Designing a nanobody against flagellar FliJ protein

The target is the bacterial flagellar protein FliJ: MPFAYRLEKVLKYRIQQRDDQINVVTAAMNEVARIQAEIDKKVNEVRIVQRNKRTAPHVMLESYDKYLQHLYELIQQLEEEKQKAIEILEQEKEKLKEMEKAVKVLEKHKEKARERYLEEEKRLEMKRLDEVASQKYFAKMQVKKEEELTELTEEERRLLNDGQ

The starting nanobody, numbered sequentially along its chain, is: QVQLVESGGGLVRTGGSLRLSCAASGSSLIGKNVKWYRQAPGLQREWIATISIYDLAYYASSVEGRFTGSRENEETVYLYLNNLEPEDTAVYYCEVKLRARGPSYWGQGTQVTVSS

Backbone model:
């Protein structure tokens, strides 16, 4: 008979909660990555603007400096948003850790239940094998006893044929 | 509550060098733009450098090539002043915004005097 874990529905529920939380953590990680990509774009733009400033006419230098200040302010704003997103990510990771613990508790409980089931199956199989061996022994003894009873001496066999 | 303290100023001869420091207490400068200004007697305060994150820094043309900024740690930024000239004589200030759209915090300044 196949193993059936008594708390299987509870285990599946905990696994589903953990899997849902993995998706929440993944979304939080993606938000941090999205913000980082925006930062990378602005940093690259700063580098381009700084390079172009080196060959710009003197009358344009103030405009370059104002634009660079603007880009630096944007980078700081994005860094602030990234830190907030990281805080959210860390909170969601902590929730996931607790859900993983809850799943692990039932997984260990299920493993012990499976071990008990396997030991009981082994006990029943040994009992069945003993029962079959006993039946075979009795059957073999009956056949052997019948062969002894029906095993006729040459003289007795001759008597049955001559019955004459 | 954040306090900024500039230090490292002093008297040097033309061609000399100094290292100014901007130190924050009560907050980290990680991820913040640190701006340097100077004010000579009788003149308006002049922006001279911005030290940002991701190894980004830029400088006013009057000091580019001579002044270099760097971050030392979470609370301290340096401004290296090289090949100093008498016109660099001024009180040097650092300014930080802890939030991009928040108030500016200023230090009290450090005096740099460059003699002939």
């Amino acid at each position: 008979m196949p193993f059936a874990y008594r708390l299987e529905k509870v285990l599946k529920y905990r696994i589903q909660q953990r899997d849902d939380q993995i998706n929440v953590v993944t979304a939080a990680m993606n938000e941090v990555a999205r913000i980082q990509a925006e930062i990378d774009k602005k940093v690259n733009e700063v580098r381009i603007v700084q390079r172009n400033k080196r060959t710009a006419p003197h009358v344009m230098l103030e405009s370059y400096d104002k634009y660079l200040q603007h880009l630096y302010e944007l980078i700081q704003q994005l860094e602030e948003e990234k830190q907030k997103a990281i805080e959210i990510l860390e909170q969601e990771k902590e929730k996931l850790k607790e859900m993983e613990k809850a799943v692990k508790v039932l997984e260990k409980h299920k493993e012990k239940a499976r071990e008990r089931y396997l030991e009981e199956e082994k006990r029943l199989e040994m009992k069945r094998l003993d029962e079959v061996a006993s039946q075979k022994y009795f059957a073999k003894m009956q056949v052997k006893k019948e062969e002894e009873l029906t095993e006729l001496t040459e003289e007795e066999r001759r008597l049955l044929n001559d019955g004459q | 509550q954040v306090q900024l303290v500039e230090s490292g100023g002093g008297l040097v001869r033309t061609g000399g060098s100094l290292r100014l420091s901007c130190a924050a207490s009560g907050s980290s400068l990680i991820g913040k733009n640190v701006k340097w200004y100077r004010q000579a007697p009788g003149l308006q305060r002049e922006w001279i450098a911005t030290i940002s994150i991701y190894d980004l820094a830029y400088y006013a043309s009057s000091v580019e090539g001579r002044f270099t900024g760097s971050r030392e740690n979470e609370e301290t930024v340096y401004l290296y002043l090289n090949n100093l000239e008498p016109e660099d004589t001024a009180v040097y200030y650092c300014e930080v915004k802890l939030r991009a759209r928040g108030p500016s915090y200023w230090g009290q300044g450090t005096q740099v005097t460059v003699s002939s």

All structures and binding effects described here are predicted by computer, and none has been measured at the bench.

What happens with Y58V, in the binder's CDR2? The predicted effect is negative. The tyrosine lies against target L68, Q69 and Y72 and hydrogen bonds to the backbone of Q69, whereas the valine variant cannot be placed reliably on the target. A short, nonpolar side chain probably gives up those contacts and offers nothing in return. The starting design remains the incumbent, the best so far, on which the next step builds.

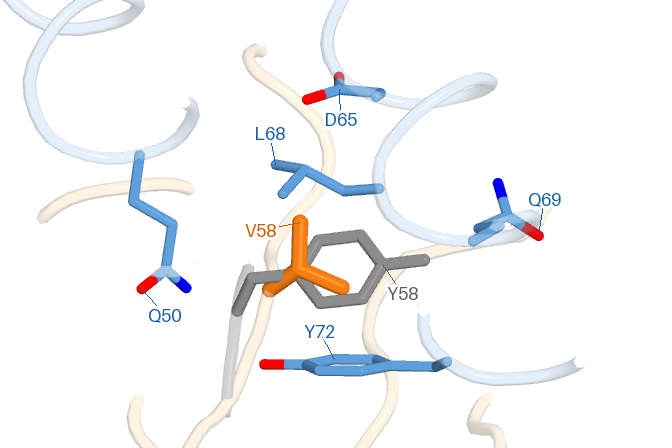
Y58V is shown with the old side chain in gray, the new one in orange, and target Q50, D65, L68, Q69 and Y72 in blue. Throughout, dashed lines are the polar contacts of just the one model drawn; some don't hold up in repeat predictions, and the text doesn't count them.

How does the CDR2 pair Y54K/L56F fare? Its predicted effect is also negative, and the incumbent stays. Binder Y54 covers target I39, V43 and I75 and hydrogen bonds to E79, while binder L56 meets target V43, V46 and Y72. No dependable complex emerges for the variant. Lysine may suit this greasy patch poorly, or phenylalanine may crowd it, but the step cannot separate the two.

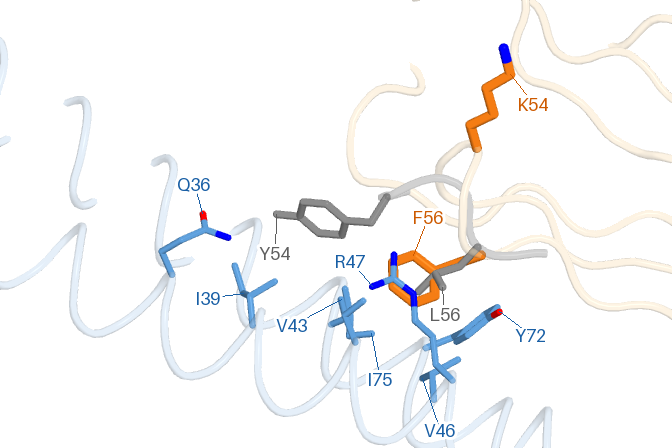
Y54K/L56F is overlaid on the earlier design's pose, near target I39, V43, V46, Y72 and I75.

What does S52A do in CDR2? The predicted effect is strongly positive, and this design becomes the incumbent. Both serine and alanine rest against target Y72. Removing the hydroxyl plausibly helps because a polar group is costly to bury beside an aromatic ring, where a methyl group sits comfortably. Elsewhere, binder A57 loses its backbone hydrogen bond to target Y72, and binder Y58 loses its hold on target Q69, so a design can improve even while shedding contacts.

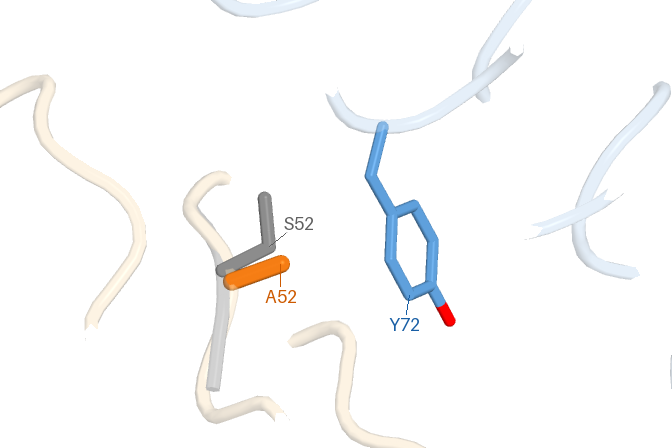
S52A is shown beside target Y72.

What comes of N33F, in CDR1? This swap has a strongly negative predicted effect and is dropped. The binder's asparagine hydrogen bonds to target Q76 and to the backbone of target Y72. With phenylalanine there, the binding arrangement becomes uncertain. The ring is much larger and cannot form those bonds, either of which could account for the loss.

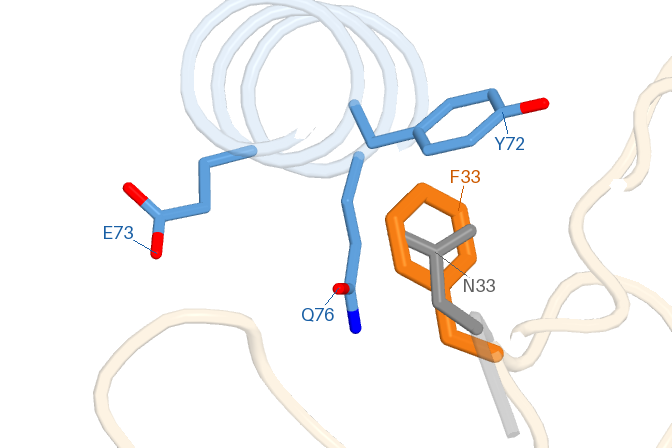
N33F is shown with target Y72, E73 and Q76.

What about T50Q/A100F, which changes CDR2 and CDR3 together? The predicted effect is strongly negative, so neither swap is kept. Binder T50 sits against target Y72, and binder A100 nestles against target Q76 and Q77 while its backbone bonds to E80. The variant has no trustworthy placement. Both swaps enlarge small residues at the interface, which suggests crowding, though neither can be blamed individually.

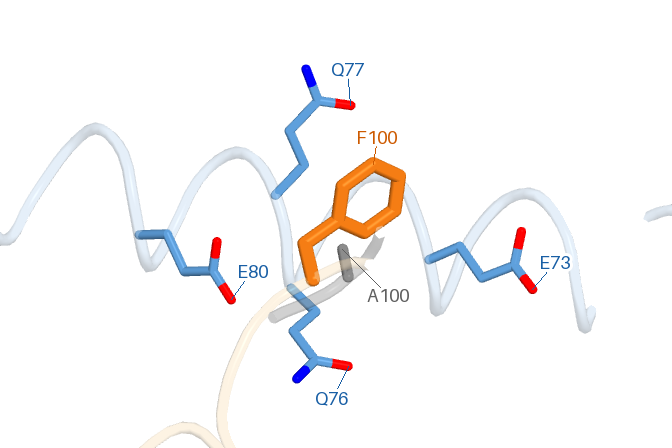
A100F is shown with target E73, Q76, Q77 and E80.

How does the design respond to Y54F, in CDR2? Here too the predicted effect is strongly negative, and tyrosine stays. In the incumbent, Y54 contacts target I39, V43, I75 and E79 and hydrogen bonds to E79. Phenylalanine lacks only the hydroxyl, yet the model no longer settles on a complex. The position seems to need both a ring for the hydrophobic patch and a polar tip for the charged residue at its edge.

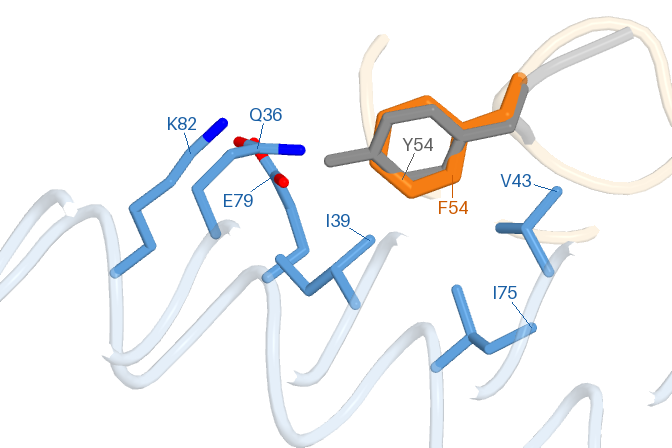
Y54F is shown among target Q36, I39, V43, I75, E79 and K82.

Where does A100L, in CDR3, lead? Its predicted effect is negative, and alanine is retained. Leucine preserves the backbone bond to target E80, but leans on target E73 and Q76 where alanine meets Q76 and Q77. Other contacts fall away: binder T50 leaves target Y72, binder Y58 leaves target L68, and binder K97 loses its backbone bond to target Q76. The larger side chain appears to nudge the binder out of its close fit.

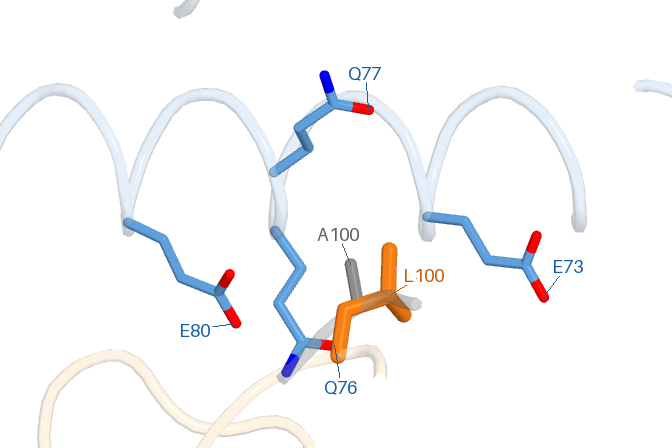
A100L is shown next to target E73, Q76, Q77 and E80.

What follows from K35S/A57L, in CDR1 and CDR2? The predicted effect is positive, and both swaps join the incumbent. Binder K35 only grazes target Q69 and E73, and serine makes no lasting contact with the target. Binder position 57 bonds to target Q50 through its backbone, whether it holds alanine or leucine. These contacts do not explain the gain, and the credit belongs to the pair.

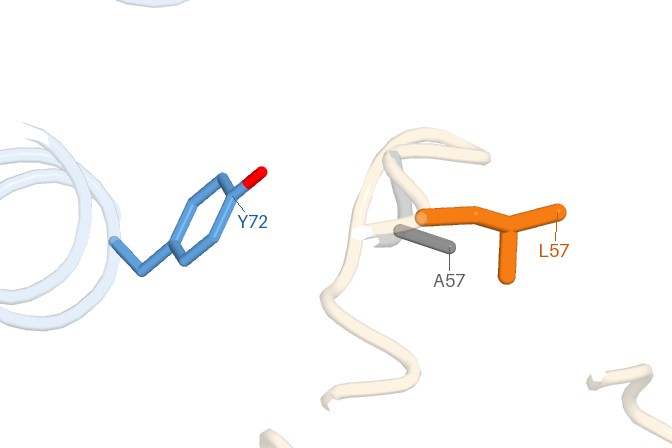
A57L is shown with target Y72.

What if CDR1 takes N33D? The swap is discarded, with a strongly negative predicted effect. Asparagine bonds to target Q76 and the Y72 backbone, while the aspartate variant finds no convincing fit. Aspartate is nearly the same size, but it is charged and its side chain cannot donate a hydrogen bond to a backbone carbonyl. Together with N33F, this points to a need for the amide's hydrogen bonding.

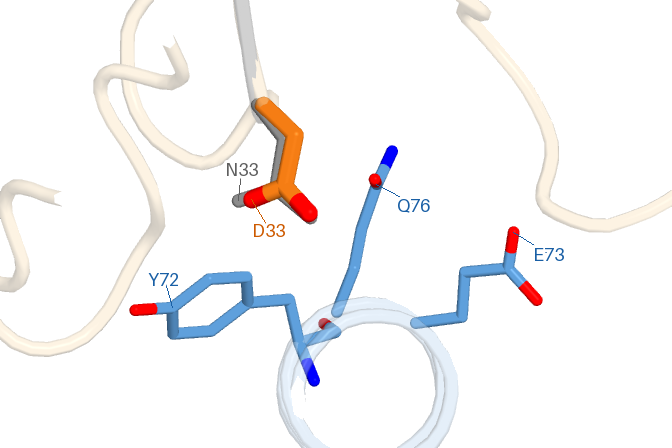
N33D is overlaid on the earlier design's pose, beside target Y72, E73 and Q76.

How does L57M, in CDR2, compare with the incumbent? The predicted effect is roughly neutral, so leucine stays. Both residues hydrogen bond to target Q50 through the binder's main chain, which probably explains why exchanging the side chain matters little.

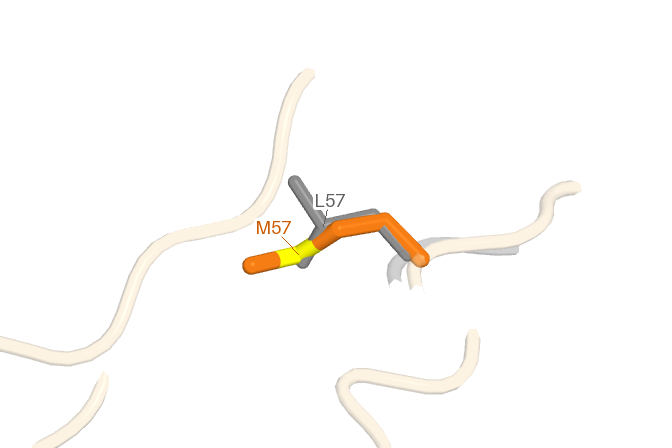
L57M is shown with no target residue close enough to draw.

What is the result of I53M/Y54K, in CDR2? The pair has a strongly negative predicted effect and is set aside. Binder I53 presses on target I75 and E79, and binder Y54 spans the hydrophobic patch while now bonding to both target E79 and K82. The variant's position is too uncertain to read contacts from. Losing the tyrosine is a likely cause, given Y54F, but methionine may contribute.

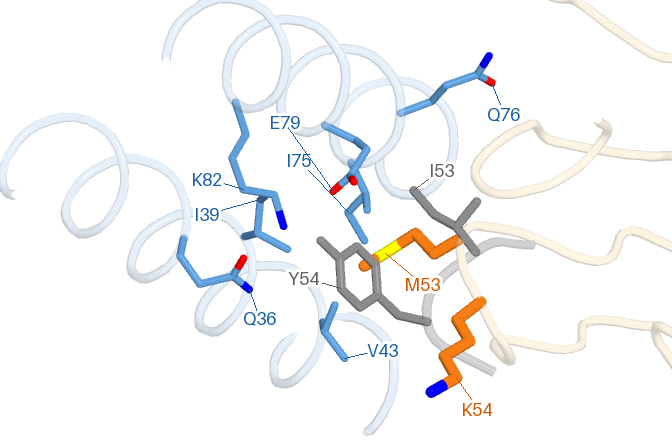
I53M/Y54K is overlaid on the earlier design's pose, near target I39, V43, I75, E79 and K82.

What does Y58D bring to CDR2? Its predicted effect is strongly positive, making this design the incumbent. Tyrosine lies against target L68, Q69 and Y72. Aspartate keeps the contact with Y72, adds a hydrogen bond to it and forms a salt bridge with target K53, apparently outweighing the like charge of nearby target D65. Binder N33 also gains packing and a backbone bond with target Q76, and binder T50 gains a hydrogen bond to target Q69. Since valine fares poorly here in the starting design, the benefit probably comes from the carboxylate's polar partners more than from smaller size.

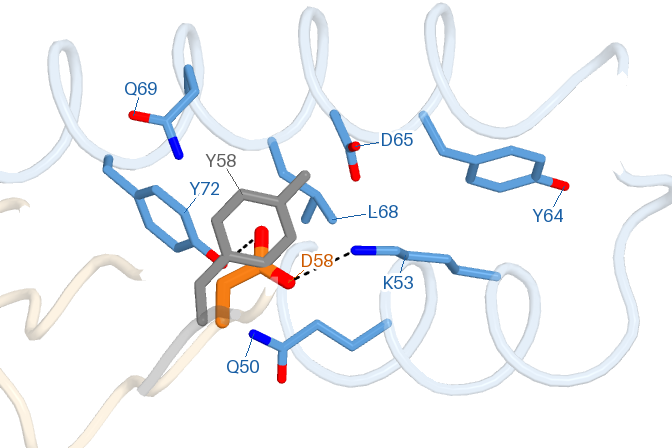
Y58D is shown among target K53, D65, L68, Q69 and Y72.

How does Y59W, in CDR2, turn out? The predicted effect is strongly negative, leaving the incumbent in place. Binder Y59 bonds to target K53 through its backbone, and the tryptophan variant yields no reliable complex. Tryptophan could in principle make the same bond, so the contacts leave this result unexplained.

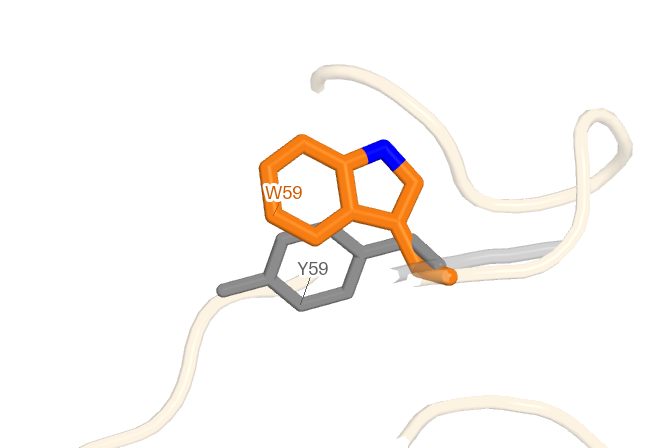
Y59W is overlaid on the earlier design's pose, with no target residue near enough to draw.

What happens when CDR1 takes G31N? The predicted effect is about neutral, and glycine is retained. Glycine just brushes target Q76, whereas asparagine rests against target E79. The new contact seems to be peripheral, adding little to what already holds the complex together.

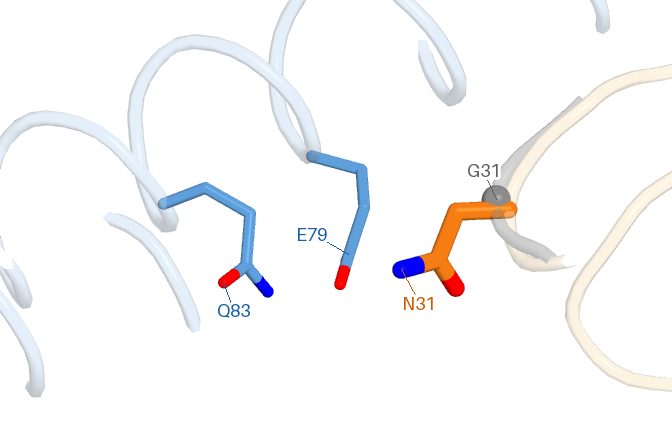
G31N is shown with target E79 and Q83.

And what of Y59G, in CDR2? With a strongly negative predicted effect, it is not kept. Tyrosine's link to target K53 uses only the binder's backbone, yet removing the side chain leaves the binding mode unresolved. Since both a larger and a smaller residue fare badly, tyrosine may support the nanobody's own structure and so position this stretch of backbone.

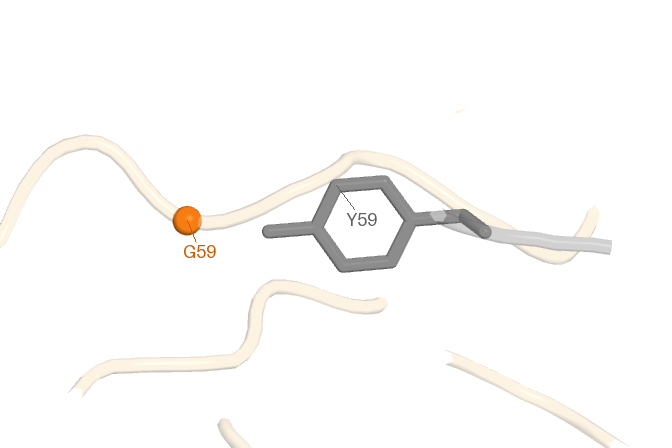
Y59G is overlaid on the earlier design's pose, with no target residue within drawing range.

What does I53K do in CDR2? The predicted effect is strongly negative, and isoleucine stays. Lysine still touches target E79 and gains a salt bridge with it, but gives up isoleucine's contact with target I75. Binder N33 also loses its packing and backbone bond with target Q76, and binder Y54 loses its bond to target K82. The new charge pair seems a poor trade for hydrophobic contact and well-seated neighbors.

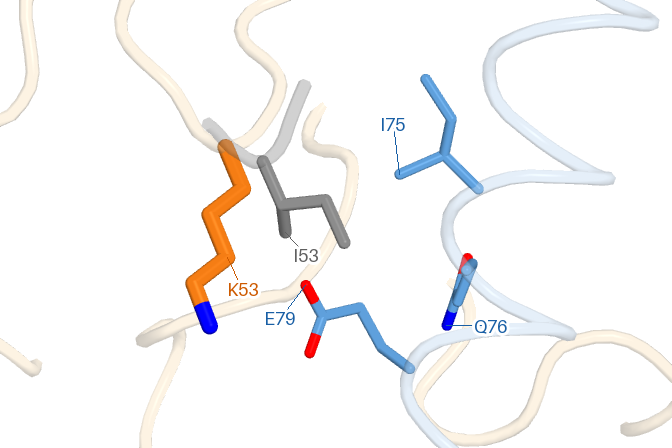
I53K is shown beside target I75, Q76 and E79.

How does the CDR2 swap L57E fare? Its predicted effect is essentially neutral, and the incumbent is unchanged. Glutamate keeps the backbone bond to target Q50, just as leucine and methionine do. Tolerance of both charged and nonpolar residues suggests that this side chain has little to do with the target.

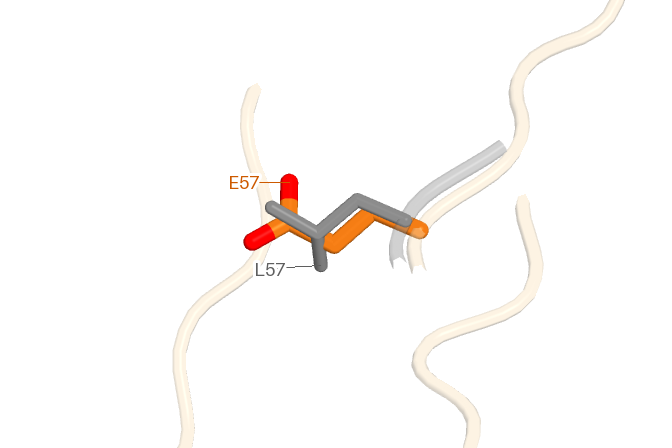
L57E is shown without target residues, as none lies close enough.

What comes of L56A/K97R, in CDR2 and CDR3? The predicted effect is strongly negative, and neither swap is adopted. Binder L56 fits among target V43, V46, R47 and Y72, while binder K97 bonds through its backbone to target Q76. The variant cannot be positioned with confidence. Trimming leucine could leave a hydrophobic gap, although a cost from arginine cannot be excluded.

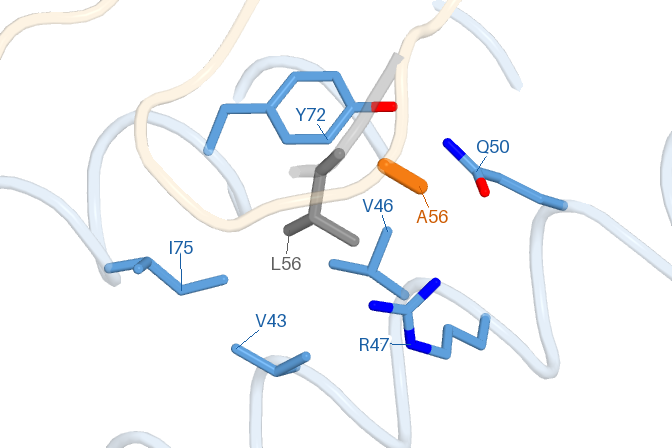
L56A is overlaid on the earlier design's pose, near target V43, V46, R47 and Y72.

The best design overall carries K35S/S52A/A57L/Y58D. Their combined predicted effect against the start is strongly positive, and the interface is modelled with confidence. Its sequence is: QVQLVESGGGLVRTGGSLRLSCAASGSSLIGKNVSWYRQAPGLQREWIATIAIYDLLDYASSVEGRFTGSRENEETVYLYLNNLEPEDTAVYYCEVKLRARGPSYWGQGTQVTVSS

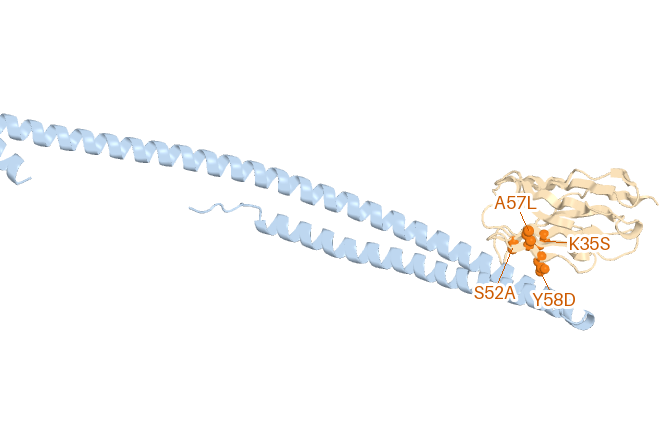
The whole final complex is shown with the target in pale blue, the binder in pale orange and the side chains that differ from the start as orange spheres.

The predictions favor a binder that meets FliJ's helical surface mainly through CDR2 and gathers closely around target Y72, as binder N33, T50, A52, L56 and D58 all do. At binder position 52 they prefer nonpolar alanine to serine. At 58 they prefer aspartate, which reaches target K53 and Y72, and at 33 a neutral amide that bonds to target Q76 and the Y72 backbone.

The hydrophobic patch of target I39, V43, V46 and I75 is best served, among the variants tried, by binder I53, Y54 and L56, with the tyrosine hydroxyl reaching target E79 and K82. The case for binder L56, like that for T50, rests on contacts and paired swaps only. The predictions also favor a small residue at binder position 100 and tyrosine at 59, while position 57 accepts varied side chains.

They disfavor lysine at binder position 53, loss of the hydroxyl at 54, a ring or an acid at 33, valine at 58, tryptophan or glycine at 59, and added bulk at 100. On this surface, a new salt bridge is expected to help when the surrounding packing and hydrogen bonds hold up alongside it.